The target is a site-specific DNA-methyltransferase (adenine-specific) from Enterococcus faecium.

Target sequence: MGAELNQKLFSAADNLRSKMDASEYKNYLLGLIFYKYLSDRLLEQVVLLADESLEEYDTVSKQTMLYRELLSDEESKEDLIATIVDILGYAISPEYLFNVLADQAKQATFQLNDLNKAFLASHIYGKILSVKFE

Starting minibinder: MSDPEEEGEILVDELVEAYVKDEDLEEPVKKIVDQALDMLDDDDYDVEEVSDYVRGIFEEFERKIKEQGKSYSGKVISIFRKYFRSAFEKYERR

The two are predicted to dock like this:
Amino acid sequence: MGAELNQKLFSAADNLRSKMDASEYKNYLLGLIFYKYLSDRLLEQVVLLADESLEEYDTVSKQTMLYRELLSDEESKEDLIATIVDILGYAISPEYLFNVLADQAKQATFQLNDLNKAFLASHIYGKILSVKFE
Amino acid sequence: MSDPEEEGEILVDELVEAYVKDEDLEEPVKKIVDQALDMLDDDDYDVEEVSDYVRGIFEEFERKIKEQGKSYSGKVISIFRKYFRSAFEKYERR
């Protein structure tokens, strides 16, 4: 039985199928898959940076709550984000995490433009990495 | 019988070799992207299975470069992002 949240998000993207050729739609689906990986990887790194264990924080929901809690400390949040970007090459704010967007799609309130904005926002910090490697 | 796990191991090894030798990553990354796209066209794989495959490739890549004393870098991520950004940009311009 597959993840219900992933199916809901990809089903919401189904509305684009009639407006794209098959190659464009396929690339869009792969982009969603890649975004899920980036989001999940960021949450795992947050748990490790908090000096917590992935056995205790074993769901993206718990990891997201930890991330929000760490970011609520105004004195340290800029340093946390800078550290995440140094390690991963990107950061994603909590409201754009894949699991958060998937919850919105489950509630039938998610719009595809919000996902496009989240995808672009997650790459803001990627410009630094592109310069370093080029 | 060819399956994605066997092909994925080959593609990960190619990416690891290029990464460790500080070679161009475009071709190894393109091969991984092309295989994932082929799986999405195949009725035998649903989206969650392709998602698990992509995760597995990156996890195995990280494990193998760590075994060779290399740290992970965003260089690989930025190349993958190039392949997917254009799809979102085309949609946004409509």
């Amino acid at each position: 039985m597959g993840a219900e949240l992933n199916q809901k998000l990809f089903s919401a993207a189904d509305n684009l199928r009639s407006k794209m050729d098959a190659s464009e739609y396929k690339n869009y689906l792969l982009g969603l898959i890649f975004y899920k990986y980036l989001s999940d990887r960021l949450l795992e790194q947050v748990v490790l940076l908090a000096d917590e264990s992935l056995e205790e924080y074993d769901t993206v929901s718990k990891q997201t709550m930890l991330y929000r809690e760490l970011l609520s400390d105004e004195e340290s949040k800029e340093d946390l984000i800078a550290t995440i970007v140094d390690i991963l090459g990107y950061a994603i704010s909590p409201e754009y995490l894949f699991n958060v967007l998937a919850d919105q799609a489950k509630q039938a309130t998610f719009q595809l433009n919000d996902l496009n904005k989240a995808f672009l926002a997650s790459h803001i910090y990627g410009k630094i990495l592109s310069v370093k490697f080029e | 019988m060819s399956d994605p796990e066997e092909e994925g191991e080959i593609l990960v090894d190619e990416l690891v070799e290029a990464y460790v030798k500080d070679e161009d990553l475009e071709e190894p990354v393109k091969k991984i992207v092309d295989q994932a796209l082929d799986m999405l066209d195949d009725d035998d794989y649903d989206v969650e299975e392709v998602s698990d495959y992509v995760r597995g490739i990156f996890e195995e890549f990280e494990r193998k470069i760590k075994e060779q004393g290399k740290s992970y870098s965003g260089k690989v991520i930025s190349i993958f992002r190039k392949y997917f950004r254009s799809a979102f940009e085309k949609y946004e311009r409509r």

The complexes described here are computer models, so every structure and binding outcome is a prediction, not a measurement.

The first design mutates the binder with L40Y, R81H and F84Y. According to the prediction, it binds far worse than the starting design. Originally, L40 rests on target K26 and L30, R81 grazes target F34, and F84 lies against target L30, G31 and F34. The variant has no reliable pose, so its contacts are unknown, but the tyrosines may bring bulk and hydroxyl groups that this largely nonpolar surface cannot accommodate.

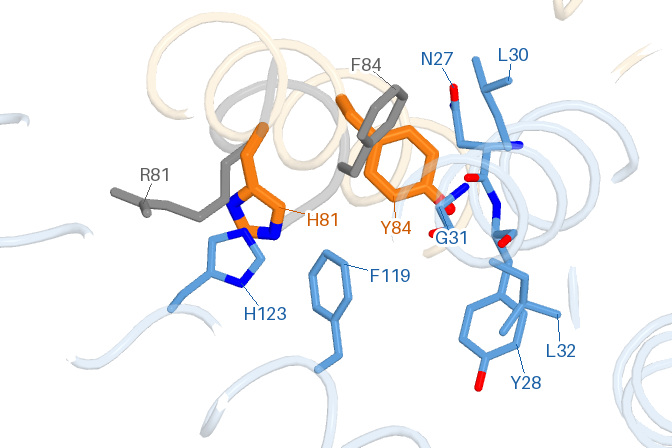
F84Y and R81H, laid onto the earlier pose near target L30, G31 and F119, with old side chains gray, new ones orange and target residues blue. Throughout, dashed lines are the polar contacts of just the one model drawn; the text counts only contacts that most of the models share.

With A36I, V47R and R81D, the binder is expected to bind about as tightly as before. Position 36 keeps its contact with target L30, and position 81 stays peripheral. R47 gives up target I33 but retains F10, adding a salt bridge to D14 and a hydrogen bond to Y25. Repulsion from nearby target R17 may offset those gains. The starting binder remains the working design.

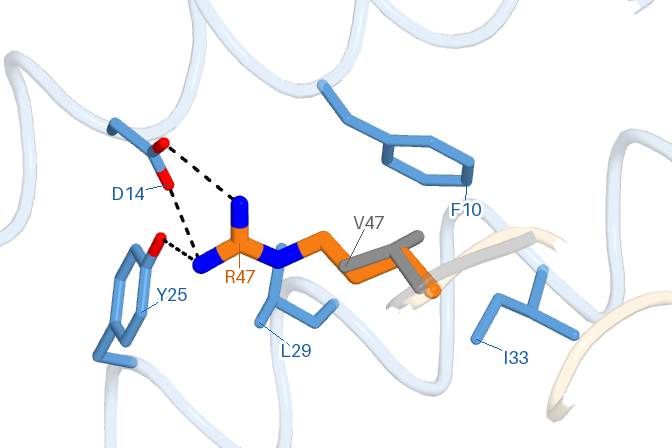
V47R among target F10, D14, Y25 and L29.

The I77N and E92R variant is predicted to outperform the working design. In binder helix 4, I77 packs against target F34 and L38, whereas N77 hydrogen-bonds to the backbone of target L88. Position 92 goes from grazing target L120 to having no lasting contact. The new hydrogen bond is the likelier explanation, though neither mutation is tested alone. Both are carried forward.

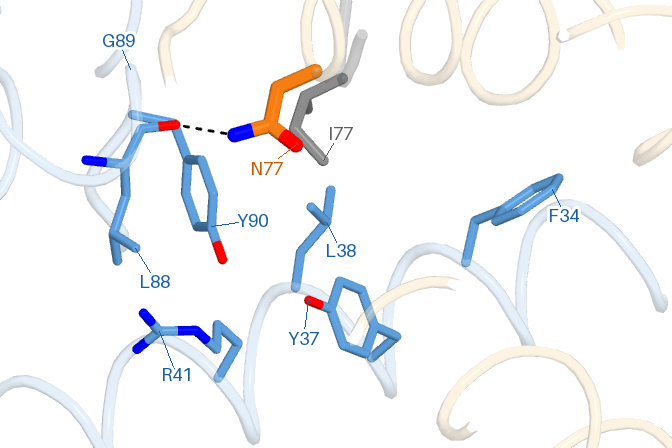
I77N near target F34, L38 and L88.

For the binder carrying L40M and E48K, modelled association is strongly disfavored relative to the working design. In helix 2, M40 keeps target L30 and reaches L29, but loses leucine's contacts with K26 and I33. Position 48 reverses its charge and loses a faint contact with target N6. These small shifts do not readily explain so large a drop.

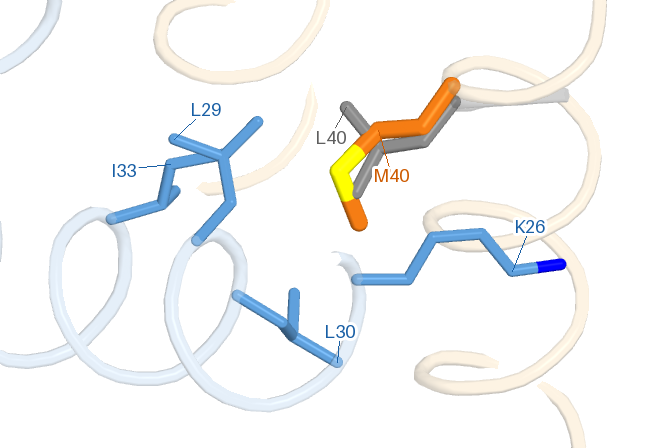
L40M beside target K26, L29, L30 and I33.

With Y72P, N77V and R92L, predicted binding weakens sharply. Loop position 72 still only brushes target I87 and L88, and position 92 stays free. V77 packs against target L38, Y90 and F133, but its side chain cannot hydrogen-bond to L88. This again suggests that a polar group serves better here than added nonpolar contact, although proline could also disturb the binder's loop.

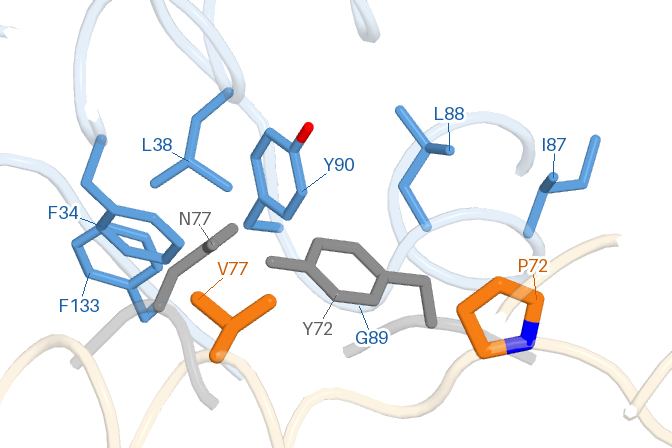
N77V and Y72P near target L38, I87, L88 and Y90.

For L37M, V54R and Y72V, the predicted outcome is a large loss of affinity. In the working design, L37 meets target K26, N27 and L30, V54 sits on target I33, and Y72 makes only light contact. No dependable pose emerges for the variant. Arginine at 54 is a plausible cause, since it puts a long, charged side chain against a hydrophobic patch.

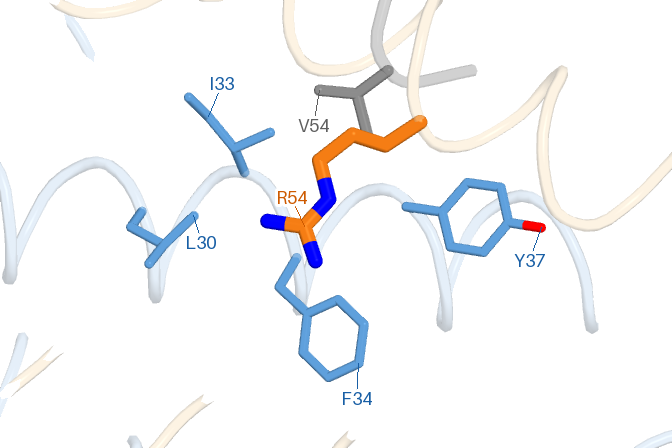
V54R near target L30, I33, F34 and Y37.

The model has the F80W, R85V and F88S variant binding far worse than the working design. W80 retains target F34, and V85 trades a slight contact with target H123 for packing on Y125. S88, however, loses phenylalanine's contacts with target N116 and F119, and binder L40 and A87 also shed contacts. Serine is probably too small and polar to replace the ring.

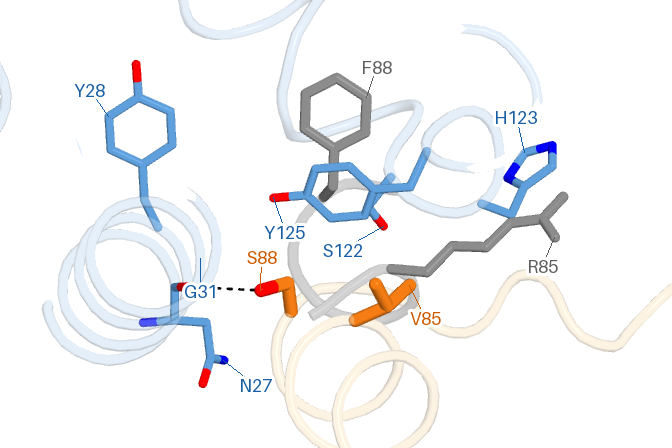
F88S and R85V near target Y28, G31, H123 and Y125, with the old binder laid onto the new pose.

With L40M, F58Y and F80Y, the binder is expected to bind much less tightly. Beforehand, L40 covers target K26, L30 and I33, both phenylalanines touch target F34, and F58 also meets Y37. The variant cannot be placed with confidence. Burying hydroxyls without hydrogen-bond partners is costly, which may be the trouble around F34.

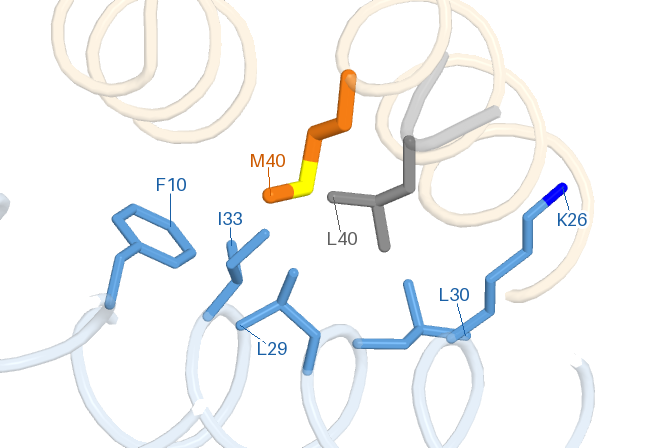
L40M near target K26, L29, L30 and I33.

The L37M, Y72E and K90T variant falls far short of the working design in predicted binding. M37 keeps target K26 and L30 but loses N27, E72 remains marginal, and T90 gains target E24. The binder shifts, and its L40 loses target K26 and L30. Branched leucine at 37 may seat helix 2 better than flexible methionine does.

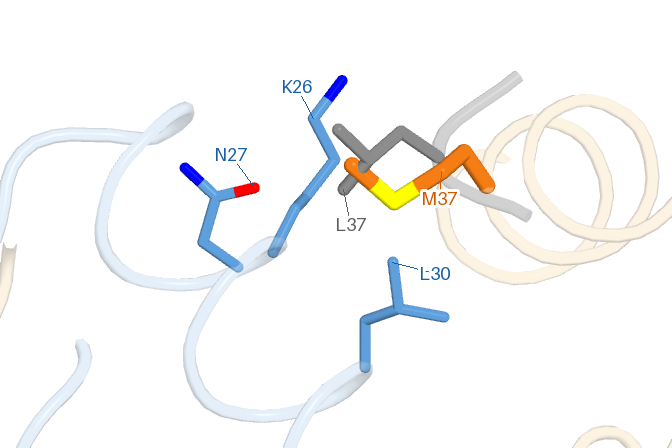
L37M beside target K26, N27 and L30.

For the binder carrying V33S, R81I and F84M, predicted association is favored over the working design. S33 meets target F34, where valine only skimmed L30. I81 exchanges target L38 for Y90 and H123. M84 keeps the ring's contacts with target G31, F34 and F119 and adds Y35 and L38. A flexible nonpolar chain may follow this surface more closely, though the credit cannot be divided. All three mutations enter the working design.

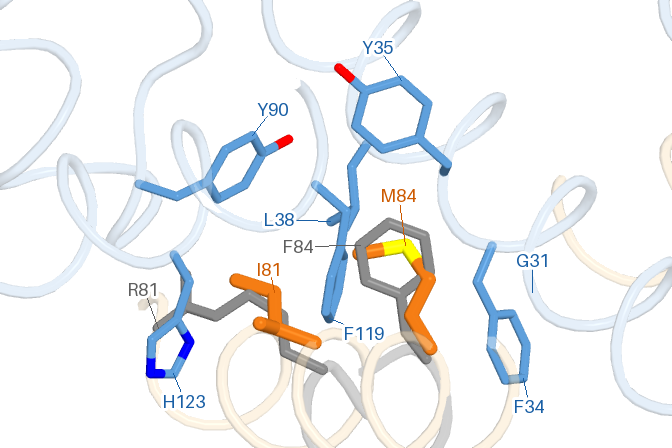
F84M and R81I among target F34, Y35, L38, Y90 and H123.

With F80I, R85K and A87S, computed binding improves. I80 preserves contact with target F34 and Y37 and adds L38. K85 packs against target Y125 in place of arginine's hydrogen bond to H123, while position 87 stays marginal. Binder Y72 and S78 gain target I87 and F133, respectively. Compact isoleucine may let helix 4 settle more snugly than an aromatic ring allows. This becomes the working design.

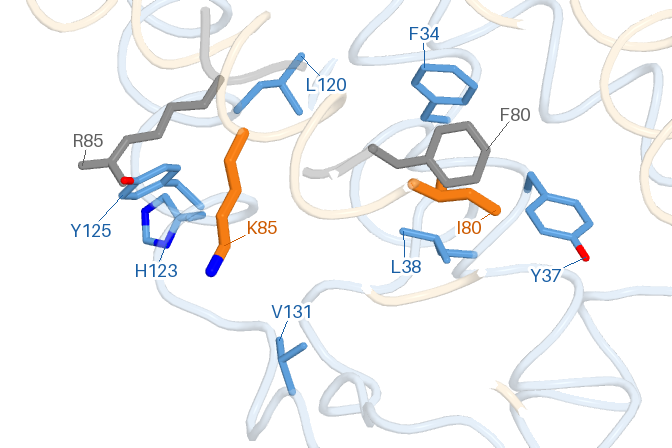
F80I and R85K near target F34, Y37, L38 and Y125.

For F58N, E62A and Y91M, the prediction is a steep loss of affinity. N58 still reaches target Y37, but A62 cannot form glutamate's salt bridge with target R41. M91 holds target M20 and Y28 while losing N27 and E24, including a hydrogen bond to the E24 backbone. Losing the salt bridge and the neighboring ring at 58 may loosen helix 3.

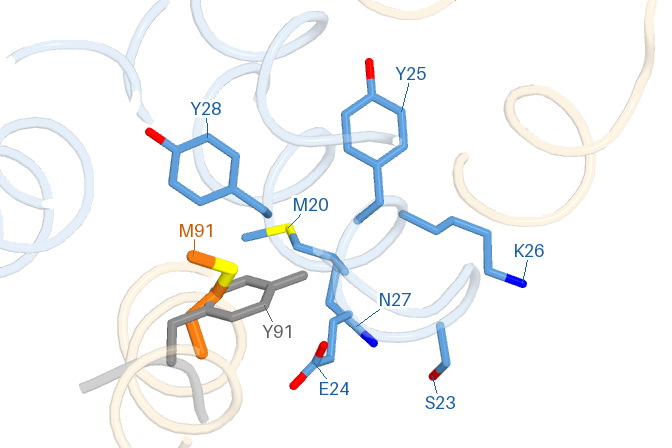
Y91M near target M20, E24, N27 and Y28.

According to the prediction, the L40V, R55K and E89F variant binds about as well as the working design. The shorter V40 keeps target K26 and L29 but loses L30 and I33. K55, like arginine, lies against target Y37 and near the like-charged K36, but adds a salt bridge to target D40. Position 89 loses a faint contact with target Y125. Gains and losses may cancel, and nothing is carried forward.

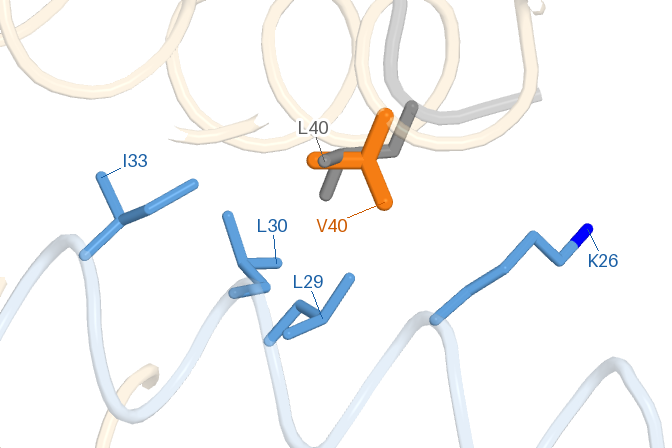
L40V beside target K26, L29, L30 and I33.

With L40M, E48K and S78P, the binder is expected to bind roughly as tightly. M40 loses only target I33, while K48 loses target F10 and a hydrogen bond to the Q7 backbone. P78 leaves target F133, which binder I81 and K85 take up. L40M and E48K fared badly together earlier, so their effect appears to depend on the surrounding sequence. The working design stays.

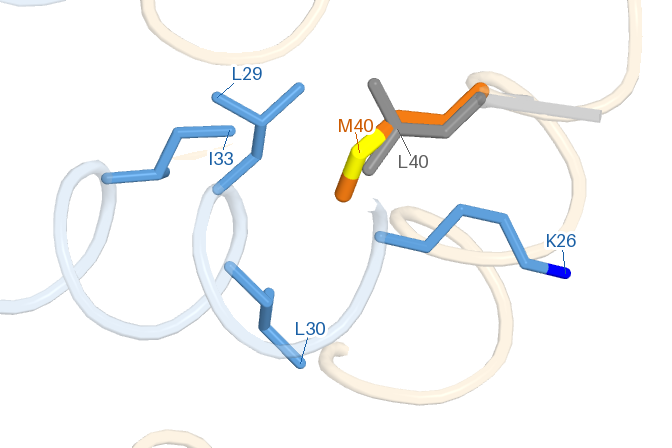
L40M against target K26, L29, L30 and I33.

The S87G, Y91V and R92L variant roughly parallels the working design in predicted binding and is not adopted. Position 87 remains marginal, and L92 loses target A121. V91 retains only target M20 and Y28, as methionine did. Tyrosine's hydrogen bond therefore seems dispensable, which points toward positions 58 and 62 in the earlier decline.

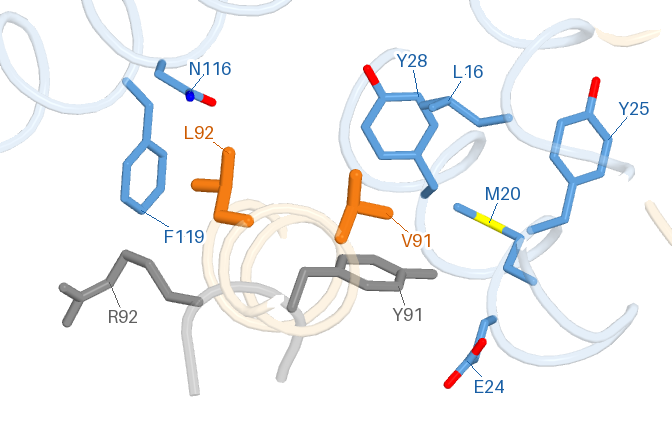
Y91V and R92L near target M20, E24, Y28 and F119.

For the binder carrying D41N, E48Q and R92E, modelled association is about on par with the working design, which is retained. N41 loses the salt bridge to target K26, Q48 loses the hydrogen bond to target Q7, and E92 only skims target A121. Binder L40 gains a backbone hydrogen bond to K26, and F88 reaches target Y125, perhaps compensating.

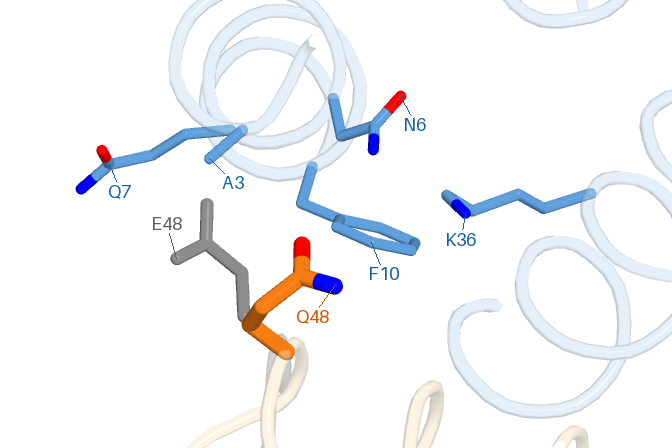
E48Q near target N6, Q7 and F10.

The best design carries V33S, I77N, F80I, R81I, F84M, R85K, A87S and E92R. It has a confidently modelled interface and is predicted to bind far better than the starting binder.

Final sequence: MSDPEEEGEILVDELVEAYVKDEDLEEPVKKISDQALDMLDDDDYDVEEVSDYVRGIFEEFERKIKEQGKSYSGKVNSIIIKYMKSSFEKYRRR

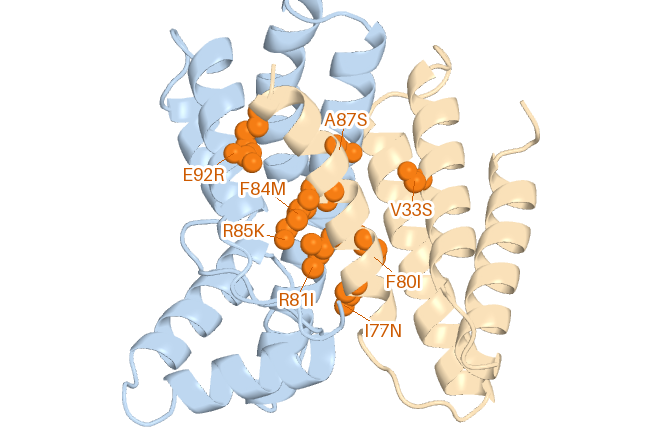
The final complex, with the target pale blue, the binder pale orange and side chains that differ from the start as orange spheres.

The predictions favor close nonpolar packing along the target helix bearing L30, G31, I33, F34, Y37 and L38. On the binder, that means leucine at 37, a small hydrophobic residue at 54, phenylalanine at 58 and 88, and aliphatic chains at 80, 81 and 84, here isoleucine, isoleucine and methionine. They also favor two polar anchors: binder N77 bonded to the target's L88 backbone, and binder E62 paired with target R41. Binder positions 40, 41, 47, 48, 87, 91 and 92 accept substitutions in at least some settings.

The models argue against methionine at 37, arginine at 54, asparagine at 58, tyrosine at 58, 80 or 84, tryptophan at 80, serine at 88, and removing either polar anchor. Each was tried alongside other mutations, so these preferences remain inferences.